The target is the N-acetylmuramoyl-L-alanine amidase family protein from Sporomusa rhizae.

Target sequence: MLGIINQGHAPKGNPDPGAINPITGLRESDITYLLGEEMAGFLRAAGHEIIVIQSDSLTEIVAAANDNDADYFISIHCNSAEDPAAEGFEVYTTPGQTAADPLATAIINQTKAAFPETKFREDWGDNDPDKEANYYVLRNTVCPAVLIECGFISNRKEQTNMQDPAWRTKMTAAWARGVTDWQVAL

Starting binder sequence: RIDPAEAMDAVDFVMEAIKKGRAKKKGVLELLDLSNFKEALEALLEDEEYADRVIELYELADEMPDR

Computed backbone of the complex, before any changes:
Amino acid sequence: MLGIINQGHAPKGNPDPGAINPITGLRESDITYLLGEEMAGFLRAAGHEIIVIQSDSLTEIVAAANDNDADYFISIHCNSAEDPAAEGFEVYTTPGQTAADPLATAIINQTKAAFPETKFREDWGDNDPDKEANYYVLRNTVCPAVLIECGFISNRKEQTNMQDPAWRTKMTAAWARGVTDWQVAL
Amino acid sequence: RIDPAEAMDAVDFVMEAIKKGRAKKKGVLELLDLSNFKEALEALLEDEEYADRVIELYELADEMPDR
């Protein structure tokens, strides 16, 4: 399978660092870069072909998926809120697009298995745990496409996790298990 | 400081992919050299409970056919 892994925002934060923790200065773009590289590493080891892309051009990101006839698309982000207590893991799909729901569910289930104490922010209104939002990169990609919000960079505990290499390895391996479970079920 | 148990699911994922014939040698070797995962493997090698599983991973990777 050919997958696209999009590391949110721009390389080295230029011109777009994404969200920034106001106390530590941690940049979302640096965390998404590290997570995307390691997730791609696990999937390539498992026999996938992976294109990793970090760009501030949403049209370039979509072209990487559509022009290559990718089998799936995964965008990696960190959430942020004014309330520093906001926390949790969530996965988004496009409203009305049901093809990505099994992929999103598989990633969520494996993340829950690896991190049973993590808060999961879910919307079971359509009998699956993913949430829906009209993100450009999801709406415009042809293949099954999901966006991961791995936690809140504005939250002290969660931004500390993002900086922990062991947490990143465990998290990205869980996501790779989710993609594998989805693939095997096709 | 890495808790060895935090990385064992990742080791098991890679070993399962190799044993089921889904893995590609180039991808496995690149992953073993990825700094973050390499640090995790080095920490597990120092723990008597996990070291044999990490050695098995390295042996499986070395025995893989070139593709």
């Amino acid at each position: 399978m050919l997958g696209i892994i999009n590391q949110g925002h721009a390389p080295k934060g230029n011109p777009d660092p994404g969200a920034i923790n106001p106390i530590t200065g941690l940049r979302e773009s640096d965390i998404t870069y590290l997570l995307g590289e390691e997730m791609a590493g696990f999937l390539r080891a498992a026999g996938h072909e992976i294109i990793v892309i970090q760009s501030d051009s949403l049209t370039e990101i979509v072209a990487a998926a559509n022009d290559n006839d990718a089998d799936y698309f995964i965008s990696i982000h960190c959430n942020s809120a004014e309330d520093p207590a906001a926390e949790g893991f969530e996965v988004y799909t496009t409203p009305g697009q049901t093809a990505a729901d099994p992929l999103a569910t598989a990633i969520i289930n494996q993340t829950k298995a690896a991190f049973p104490e993590t808060k999961f922010r879910e919307d079971w209104g359509d009998n699956d745990p993913d949430k829906e939002a009209n993100y450009y990169v999801l709406r415009n990609t042809v293949c099954p496409a999901v966006l991961i919000e791995c936690g809140f960079i504005s939250n002290r505990k969660e931004q500390t996790n993002m900086q922990d290499p062991a947490w990143r390895t465990k998290m990205t391996a869980a996501w790779a298990r989710g993609v594998t479970d989805w693939q095997v079920a096709l | 400081r890495i808790d060895p148990a935090e990385a064992m699911d990742a080791v098991d994922f890679v070993m399962e992919a190799i044993k089921k014939g889904r893995a590609k040698k180039k991808g496995v070797l690149e992953l073993l050299d990825l700094s973050n995962f390499k640090e995790a493997l080095e920490a597990l090698l120092e723990d008597e409970e996990y070291a044999d599983r990490v050695i098995e991973l390295y042996e499986l990777a070395d025995e893989m056919p070139d593709r």

All structures and effects on binding described here are predicted by computation, not measured.

What happens when the starting binder receives E6N and V14I, both in helix 1?

Result: The variant ranks worse, and the starting design remains the parent sequence. E6 forms a salt bridge with the target's K170, which neutral N6 replaces with a hydrogen bond. I14 rests against the target's F42 just as V14 does. The lost charge pair may contribute, but the two changes cannot be separated.

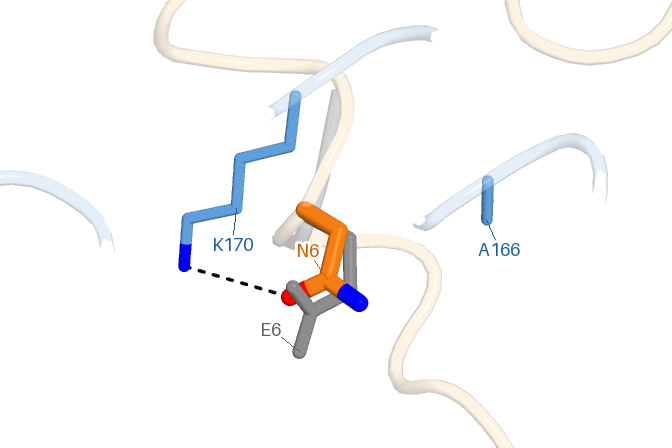
E6N is shown beside target residues A166 and K170, with the old side chain gray, the new one orange and the target's residues blue. In every panel, a dashed line is a polar contact in that particular model; the text follows the consensus of the predictions, so the two can differ.

How does the binder fare with A10L in helix 1 and F37M in helix 3?

Result: The calculation strongly disfavors the pair, and the parent sequence stays. In the parent, A10 and F37 both lie against the target's F42, and F37 also meets its T169. The variant cannot be placed reliably on the target, so its contacts are unknown. Leucine may crowd a tight spot, or flexible methionine may be a poor substitute for a flat ring.

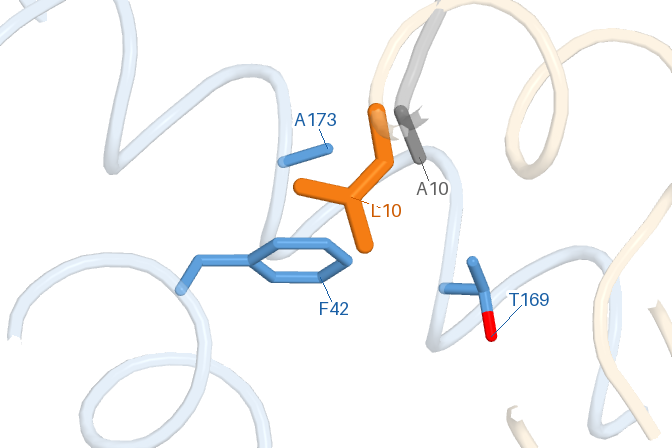
A10L is shown near target residues F42, T169 and A173, with the variant laid onto the earlier design's pose.

What do the neighboring helix 1 changes D12E and F13N do?

Result: Predicted binding is greatly reduced, and neither change is kept. D12 only grazes the target's R177, whereas F13 spreads across its F42, A46, A176 and R177. No dependable model of the complex emerges. Replacing a large hydrophobic ring with a small polar amide on this mostly nonpolar patch is the likelier cause.

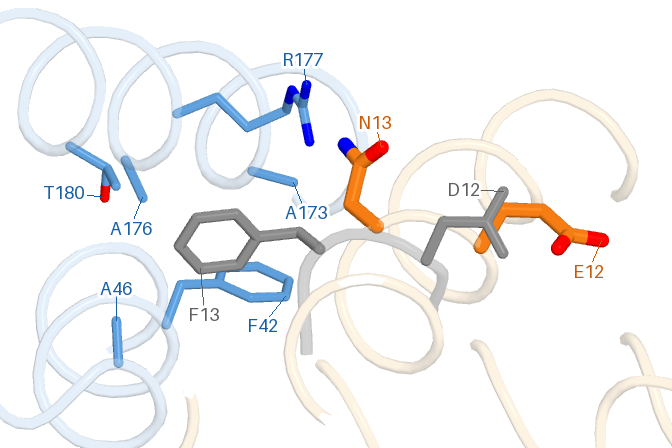
F13N and D12E are shown with target residues F42, A46, A173, A176, R177 and T180.

What is the effect of E6D in helix 1 together with L31F in helix 2?

Result: This variant scores far below the parent sequence and is dropped. D6 preserves the salt bridge to the target's K170. L31 fits against the target's G41, F42 and A45, but F31 loses G41. Binder residue K24 also loses its backbone hydrogen bond to A45, and V14 its contact with F42. The bulkier ring may push this side of the binder out of position.

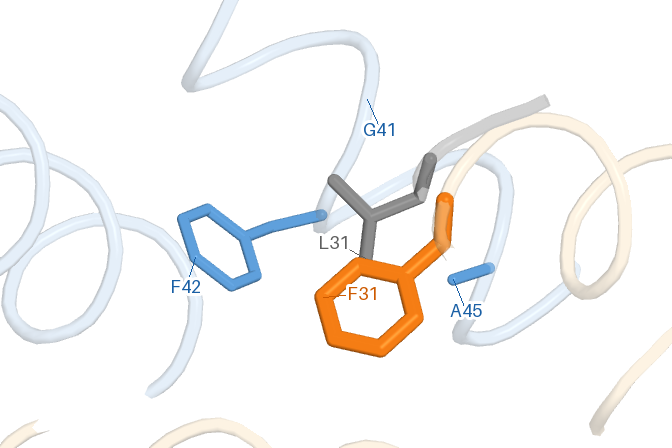
L31F is shown against target residues G41, F42 and A45.

How do A10G and A17E, both in helix 1, compare with the parent sequence?

Result: The variant ranks better and becomes the parent sequence. A10 sits against the target's F42, while G10 only brushes F42, T169 and A173. E17 keeps the alanine's contact with the target's A46. Further back along the helix, binder residues A7 and D9 gain contacts with the target's A166 and K170, respectively, although E16 loses a salt bridge to R177. Removing a methyl group may let the helix settle differently, but either change could be responsible.

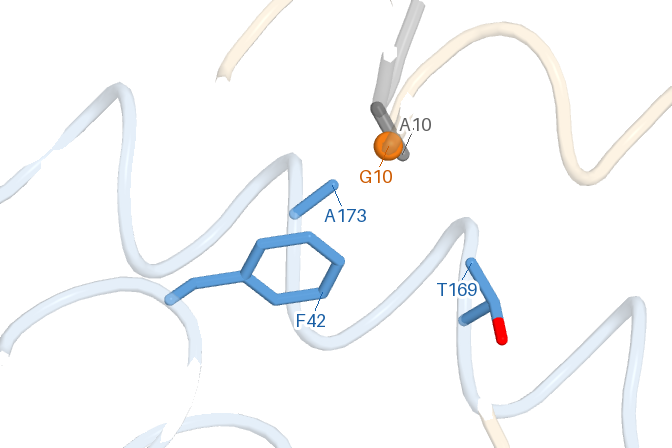
A10G is shown facing target residues F42, T169 and A173.

What follows from E17D in helix 1 and R22Y in the loop after it?

Result: The pair is predicted to be highly damaging and is not kept. The shorter D17 hardly reaches the target's A46, and binder residue F13 loses its contact there too. R22 skims the target's A45, A46, G47, T180 and V184, whereas Y22 skims only A46 and G47. Poorer coverage of A46 is a plausible cost, since aspartate offers less nonpolar chain than glutamate.

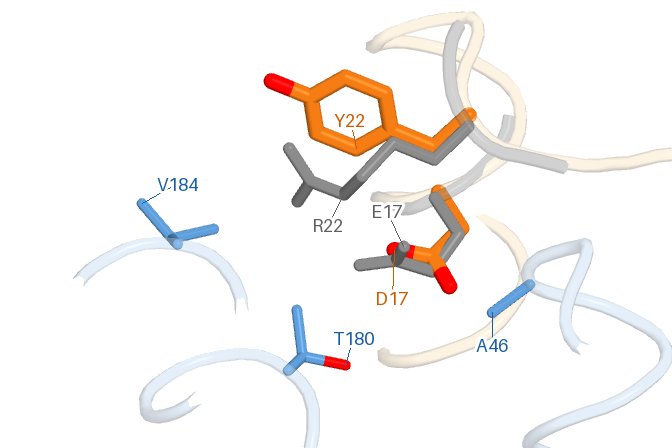
R22Y and E17D are shown with target residues A46, T180 and V184.

What happens with G27M in helix 2 and F37L in helix 3?

Result: The variant ranks far worse, leaving the parent sequence in place. M27 reaches the target's R44, which glycine only approaches. L37, however, gives up the ring's contact with the target's F42 and makes only faint contact with E38 and T169. Leucine is hydrophobic, but it seems unable to fill the same space as phenylalanine.

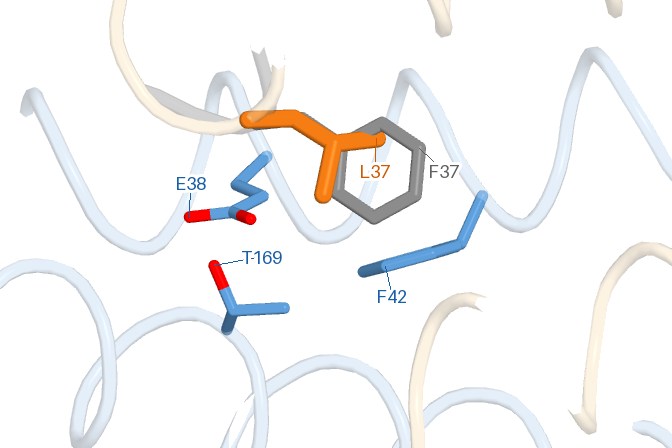
F37L is shown among target residues E38, F42 and T169.

How does F37W fare when paired with A7S in helix 1?

Result: Predicted binding is again much reduced, and both changes are discarded. W37 keeps the target's F42 but loses T169, while nearby binder residues L34 and N36 come away from the target's E38. Polar S7 has only slight contact with A166 and T169, where alanine sits snugly. The larger indole may displace its neighbors, and serine may add to the cost.

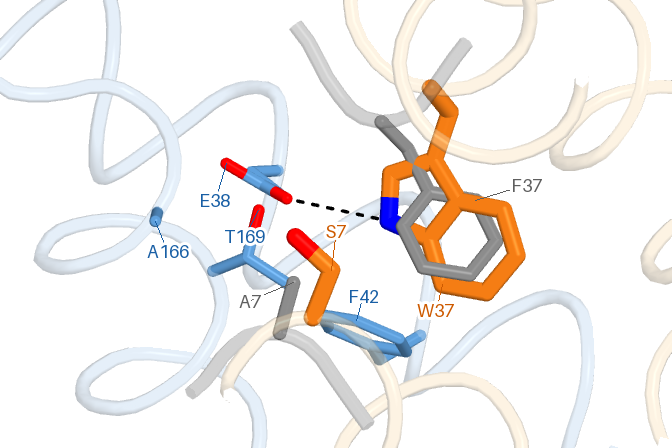
F37W and A7S are shown with target residues E38, F42, A166 and T169.

And what about F37Y combined with A7E?

Result: This pair also scores far below the parent sequence, which is retained. Y37 preserves the contacts with the target's F42 and T169, and E7 keeps A166 but loses T169. The binder's N36 loses its hydrogen bond to the target's E38 and its contact with P165. The added hydroxyl or the longer, charged side chain at position 7 could be disturbing the fit.

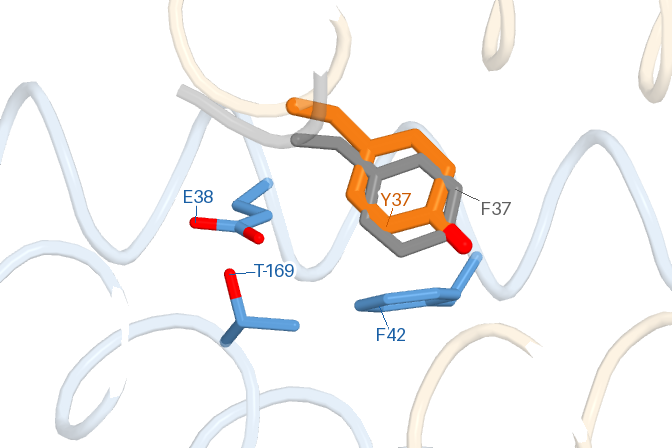
F37Y is shown beside target residues E38, F42 and T169.

What do D9P in helix 1 and A40I in helix 3 bring?

Result: The calculation favors them, and both enter the parent sequence. Like aspartate, P9 touches the target's K170 and hydrogen-bonds to R177 through its backbone, an interaction that needs no acidic side chain. A40 scarcely reaches the target's T169, whereas I40 lies against P165, A166 and T169. The binder's E16 also regains its salt bridge to R177. Fuller hydrophobic packing by isoleucine is a likely contributor, though proline may help too.

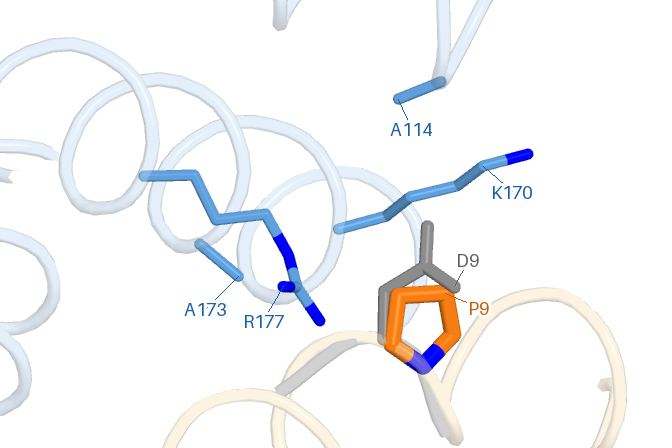
D9P is shown with target residues A114, K170, A173 and R177.

What is the outcome of E6T and D12E in helix 1?

Result: Predicted binding is improved, and this variant becomes the parent sequence. T6 gives up the salt bridge to the target's K170 but still rests against that residue and adds A166. E12, like D12, only grazes the target's R177. The charge pair at position 6 is thus dispensable here, perhaps because threonine's methyl group suits the nearby nonpolar surface.

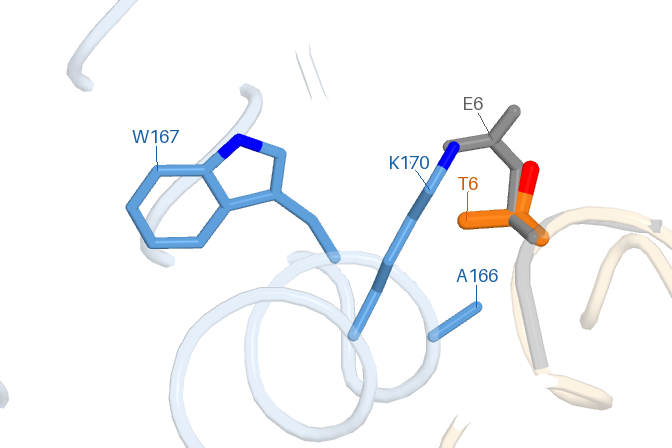
E6T is shown near target residues A166, W167 and K170.

How does the design respond to M8I in helix 1 and A51R in helix 4?

Result: Predicted binding is essentially unchanged, so the parent sequence stays. Neither position makes lasting contact with the target before or after the change, which fits the neutral outcome.

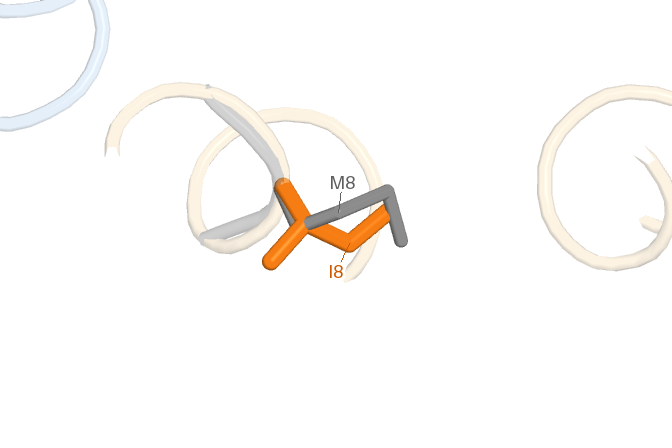
M8I is shown alone, as no target residue is close enough to be drawn.

What happens when E12K is combined with L31F?

Result: The variant ranks worse and is set aside. K12 remains at the fringe of the target's R177, now with the same charge. F31 keeps the target's F42 but loses G41 and A45, and the binder's L34 loses its contact with the target's E38. Both variants containing F31 lose G41 and are disfavored, suggesting that leucine fits this shallow surface better, although each carries a second change.

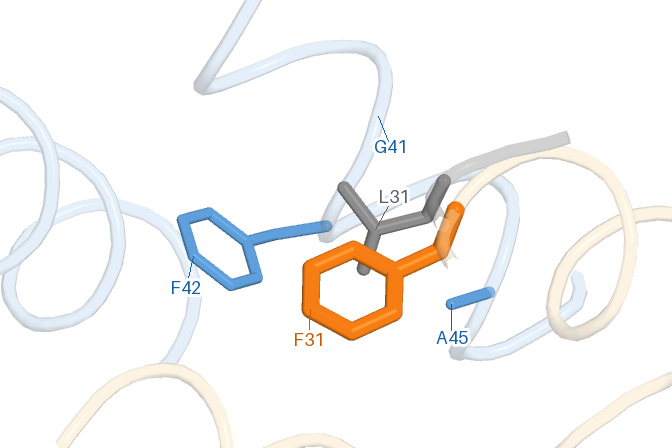
L31F is shown beside target residues G41, F42 and A45.

What do the binder loop changes L34R and M64L do?

Result: They are predicted to be tolerated, without a gain, and are not carried forward. R34 trades leucine's contact with the target's E38 for a salt bridge to its E37. Position 64 stays clear of the target. Binder residues L31, F37 and I40 each lose some packing, which may offset the new charge pair.

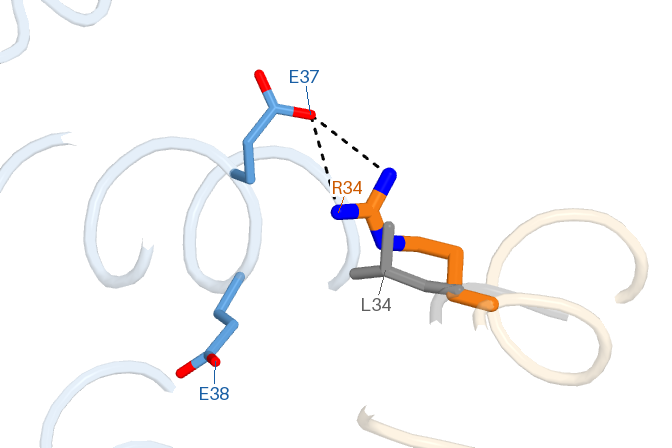
L34R is shown with target residues E37 and E38.

How does L34R fare alongside E16D in helix 1?

Result: The variant scores about level with the parent sequence, which is kept. D16 maintains the salt bridge to the target's R177, and R34 again pairs with the target's E37. The binder's R22 gains contact with T180 and V184, while its F37 and I40 both lose T169. Once more, the added salt bridge brings no net predicted benefit.

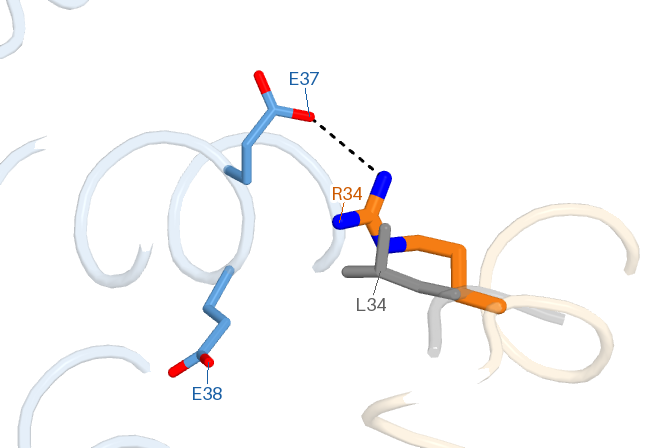
L34R is shown next to target residues E37 and E38.

What comes of E12N and E17L in helix 1?

Result: The ranking is about the same, and the parent sequence stands. N12 stays marginal to the target's R177, and L17 leans on the target's A46 as E17 does, although binder residues F13, L31 and I40 shed some contact. Position 17 appears not to need a charge: the nonpolar part of glutamate may do the same job as leucine.

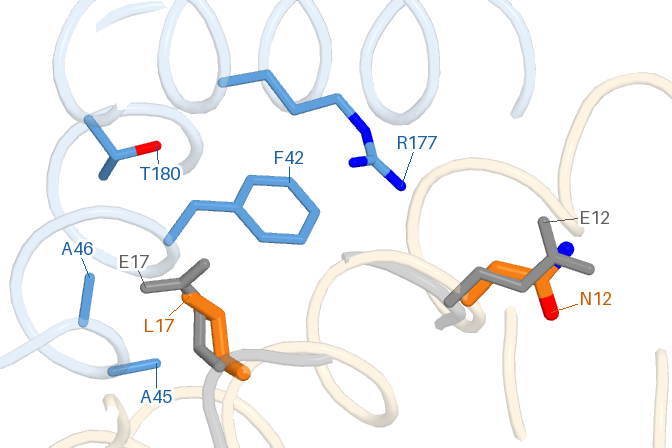
E17L and E12N are shown with target residues F42, A45, A46, R177 and T180.

What is the effect of E12Y with F13A?

Result: The calculation strongly disfavors this variant, and it is dropped. A13 loses the ring's contacts with the target's F42, A46, A176 and R177, and merely brushes A173. Y12 does not engage the target, so its ring is no replacement. The binder's K20 also comes close to the like-charged R177. Together with the F13N variant, this suggests that the phenylalanine is a main anchor.

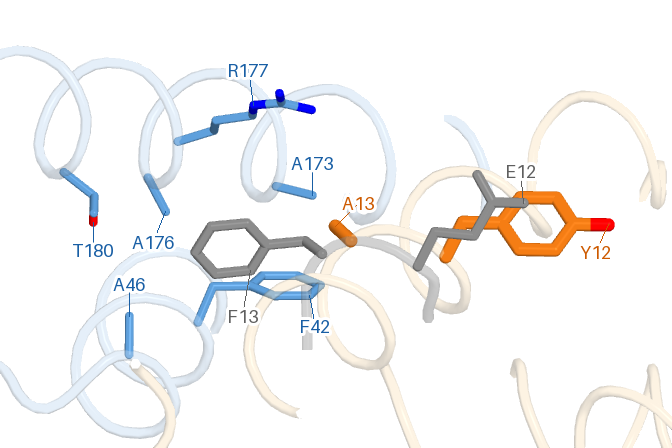
F13A and E12Y are shown with target residues F42, A46, A173, A176, R177 and T180.

How do N36I in helix 3 and R67D at the binder's C-terminus perform?

Result: The pair is predicted to be advantageous, and both changes are kept. In this parent sequence, N36 has only faint contact with the target's E38 and R168, having lost the hydrogen bonds it makes in the starting design. I36 nestles against the target's E37 and E38, presumably along their nonpolar stems, while the binder's L34 leaves E38. Position 67 stays away from the target, so isoleucine is the likelier source of the gain, though an effect of overall charge cannot be excluded.

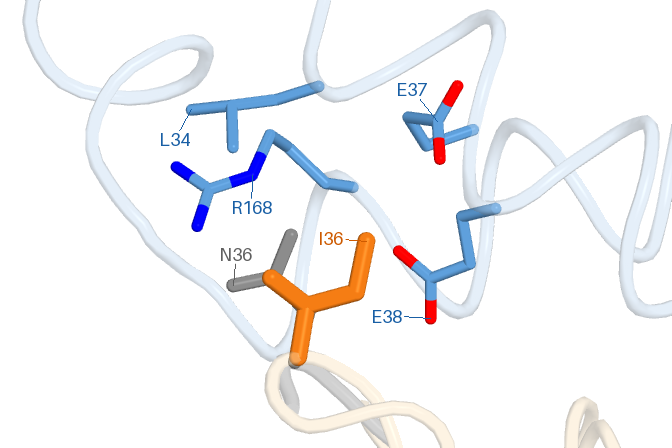
N36I is shown with target residues L34, E37, E38 and R168.

This last variant is the best design overall. It carries E6T, D9P, A10G, D12E, A17E, N36I, A40I and R67D, ranks far better than the starting binder and has a confidently predicted interface.

Final binder sequence: RIDPATAMPGVEFVMEEIKKGRAKKKGVLELLDLSIFKEILEALLEDEEYADRVIELYELADEMPDD

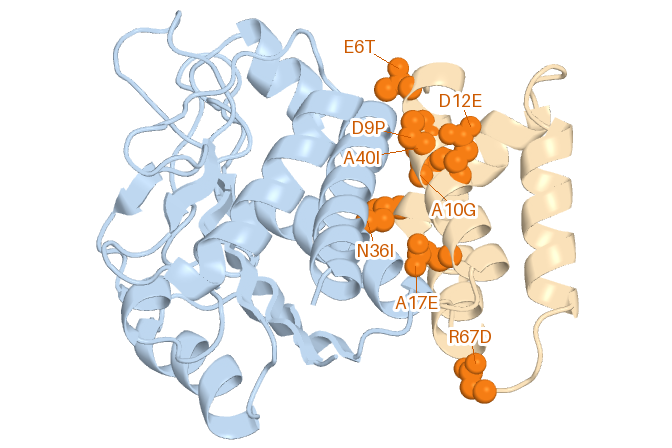
The whole final complex is shown with the target pale blue, the binder pale orange and the side chains that differ from the start as orange spheres.

For this target, the predictions favor a close hydrophobic fit around its F42, with the caveat that every change is tested as part of a pair. Binder residues F13 and F37 appear to carry the interface, with F13 extending to the target's A46, A176 and R177, and F37 to T169. The binder's V14, V28 and L31 add aliphatic packing around the target's F42 and A45, and its K24 supplies a backbone hydrogen bond to A45.

Around this core, the favored binder has glycine at position 10, alanine at 7, and threonine at 6 and proline at 9 against the target's K170. Position 17 suits a side chain that covers the target's A46, such as glutamate or leucine. Isoleucine is favored at 36, against the target's E37 and E38, and at 40, against P165 and T169.

The predictions argue against replacing either phenylalanine, even with another aromatic at 37, and against a ring at 31. Bulk at 10, a polar residue at 7 and aspartate at 17 also warrant caution, as they appear only in disfavored variants. An extra salt bridge from position 34 offers no predicted gain, so fitting side chains to the target's surface looks more promising than adding charge pairs.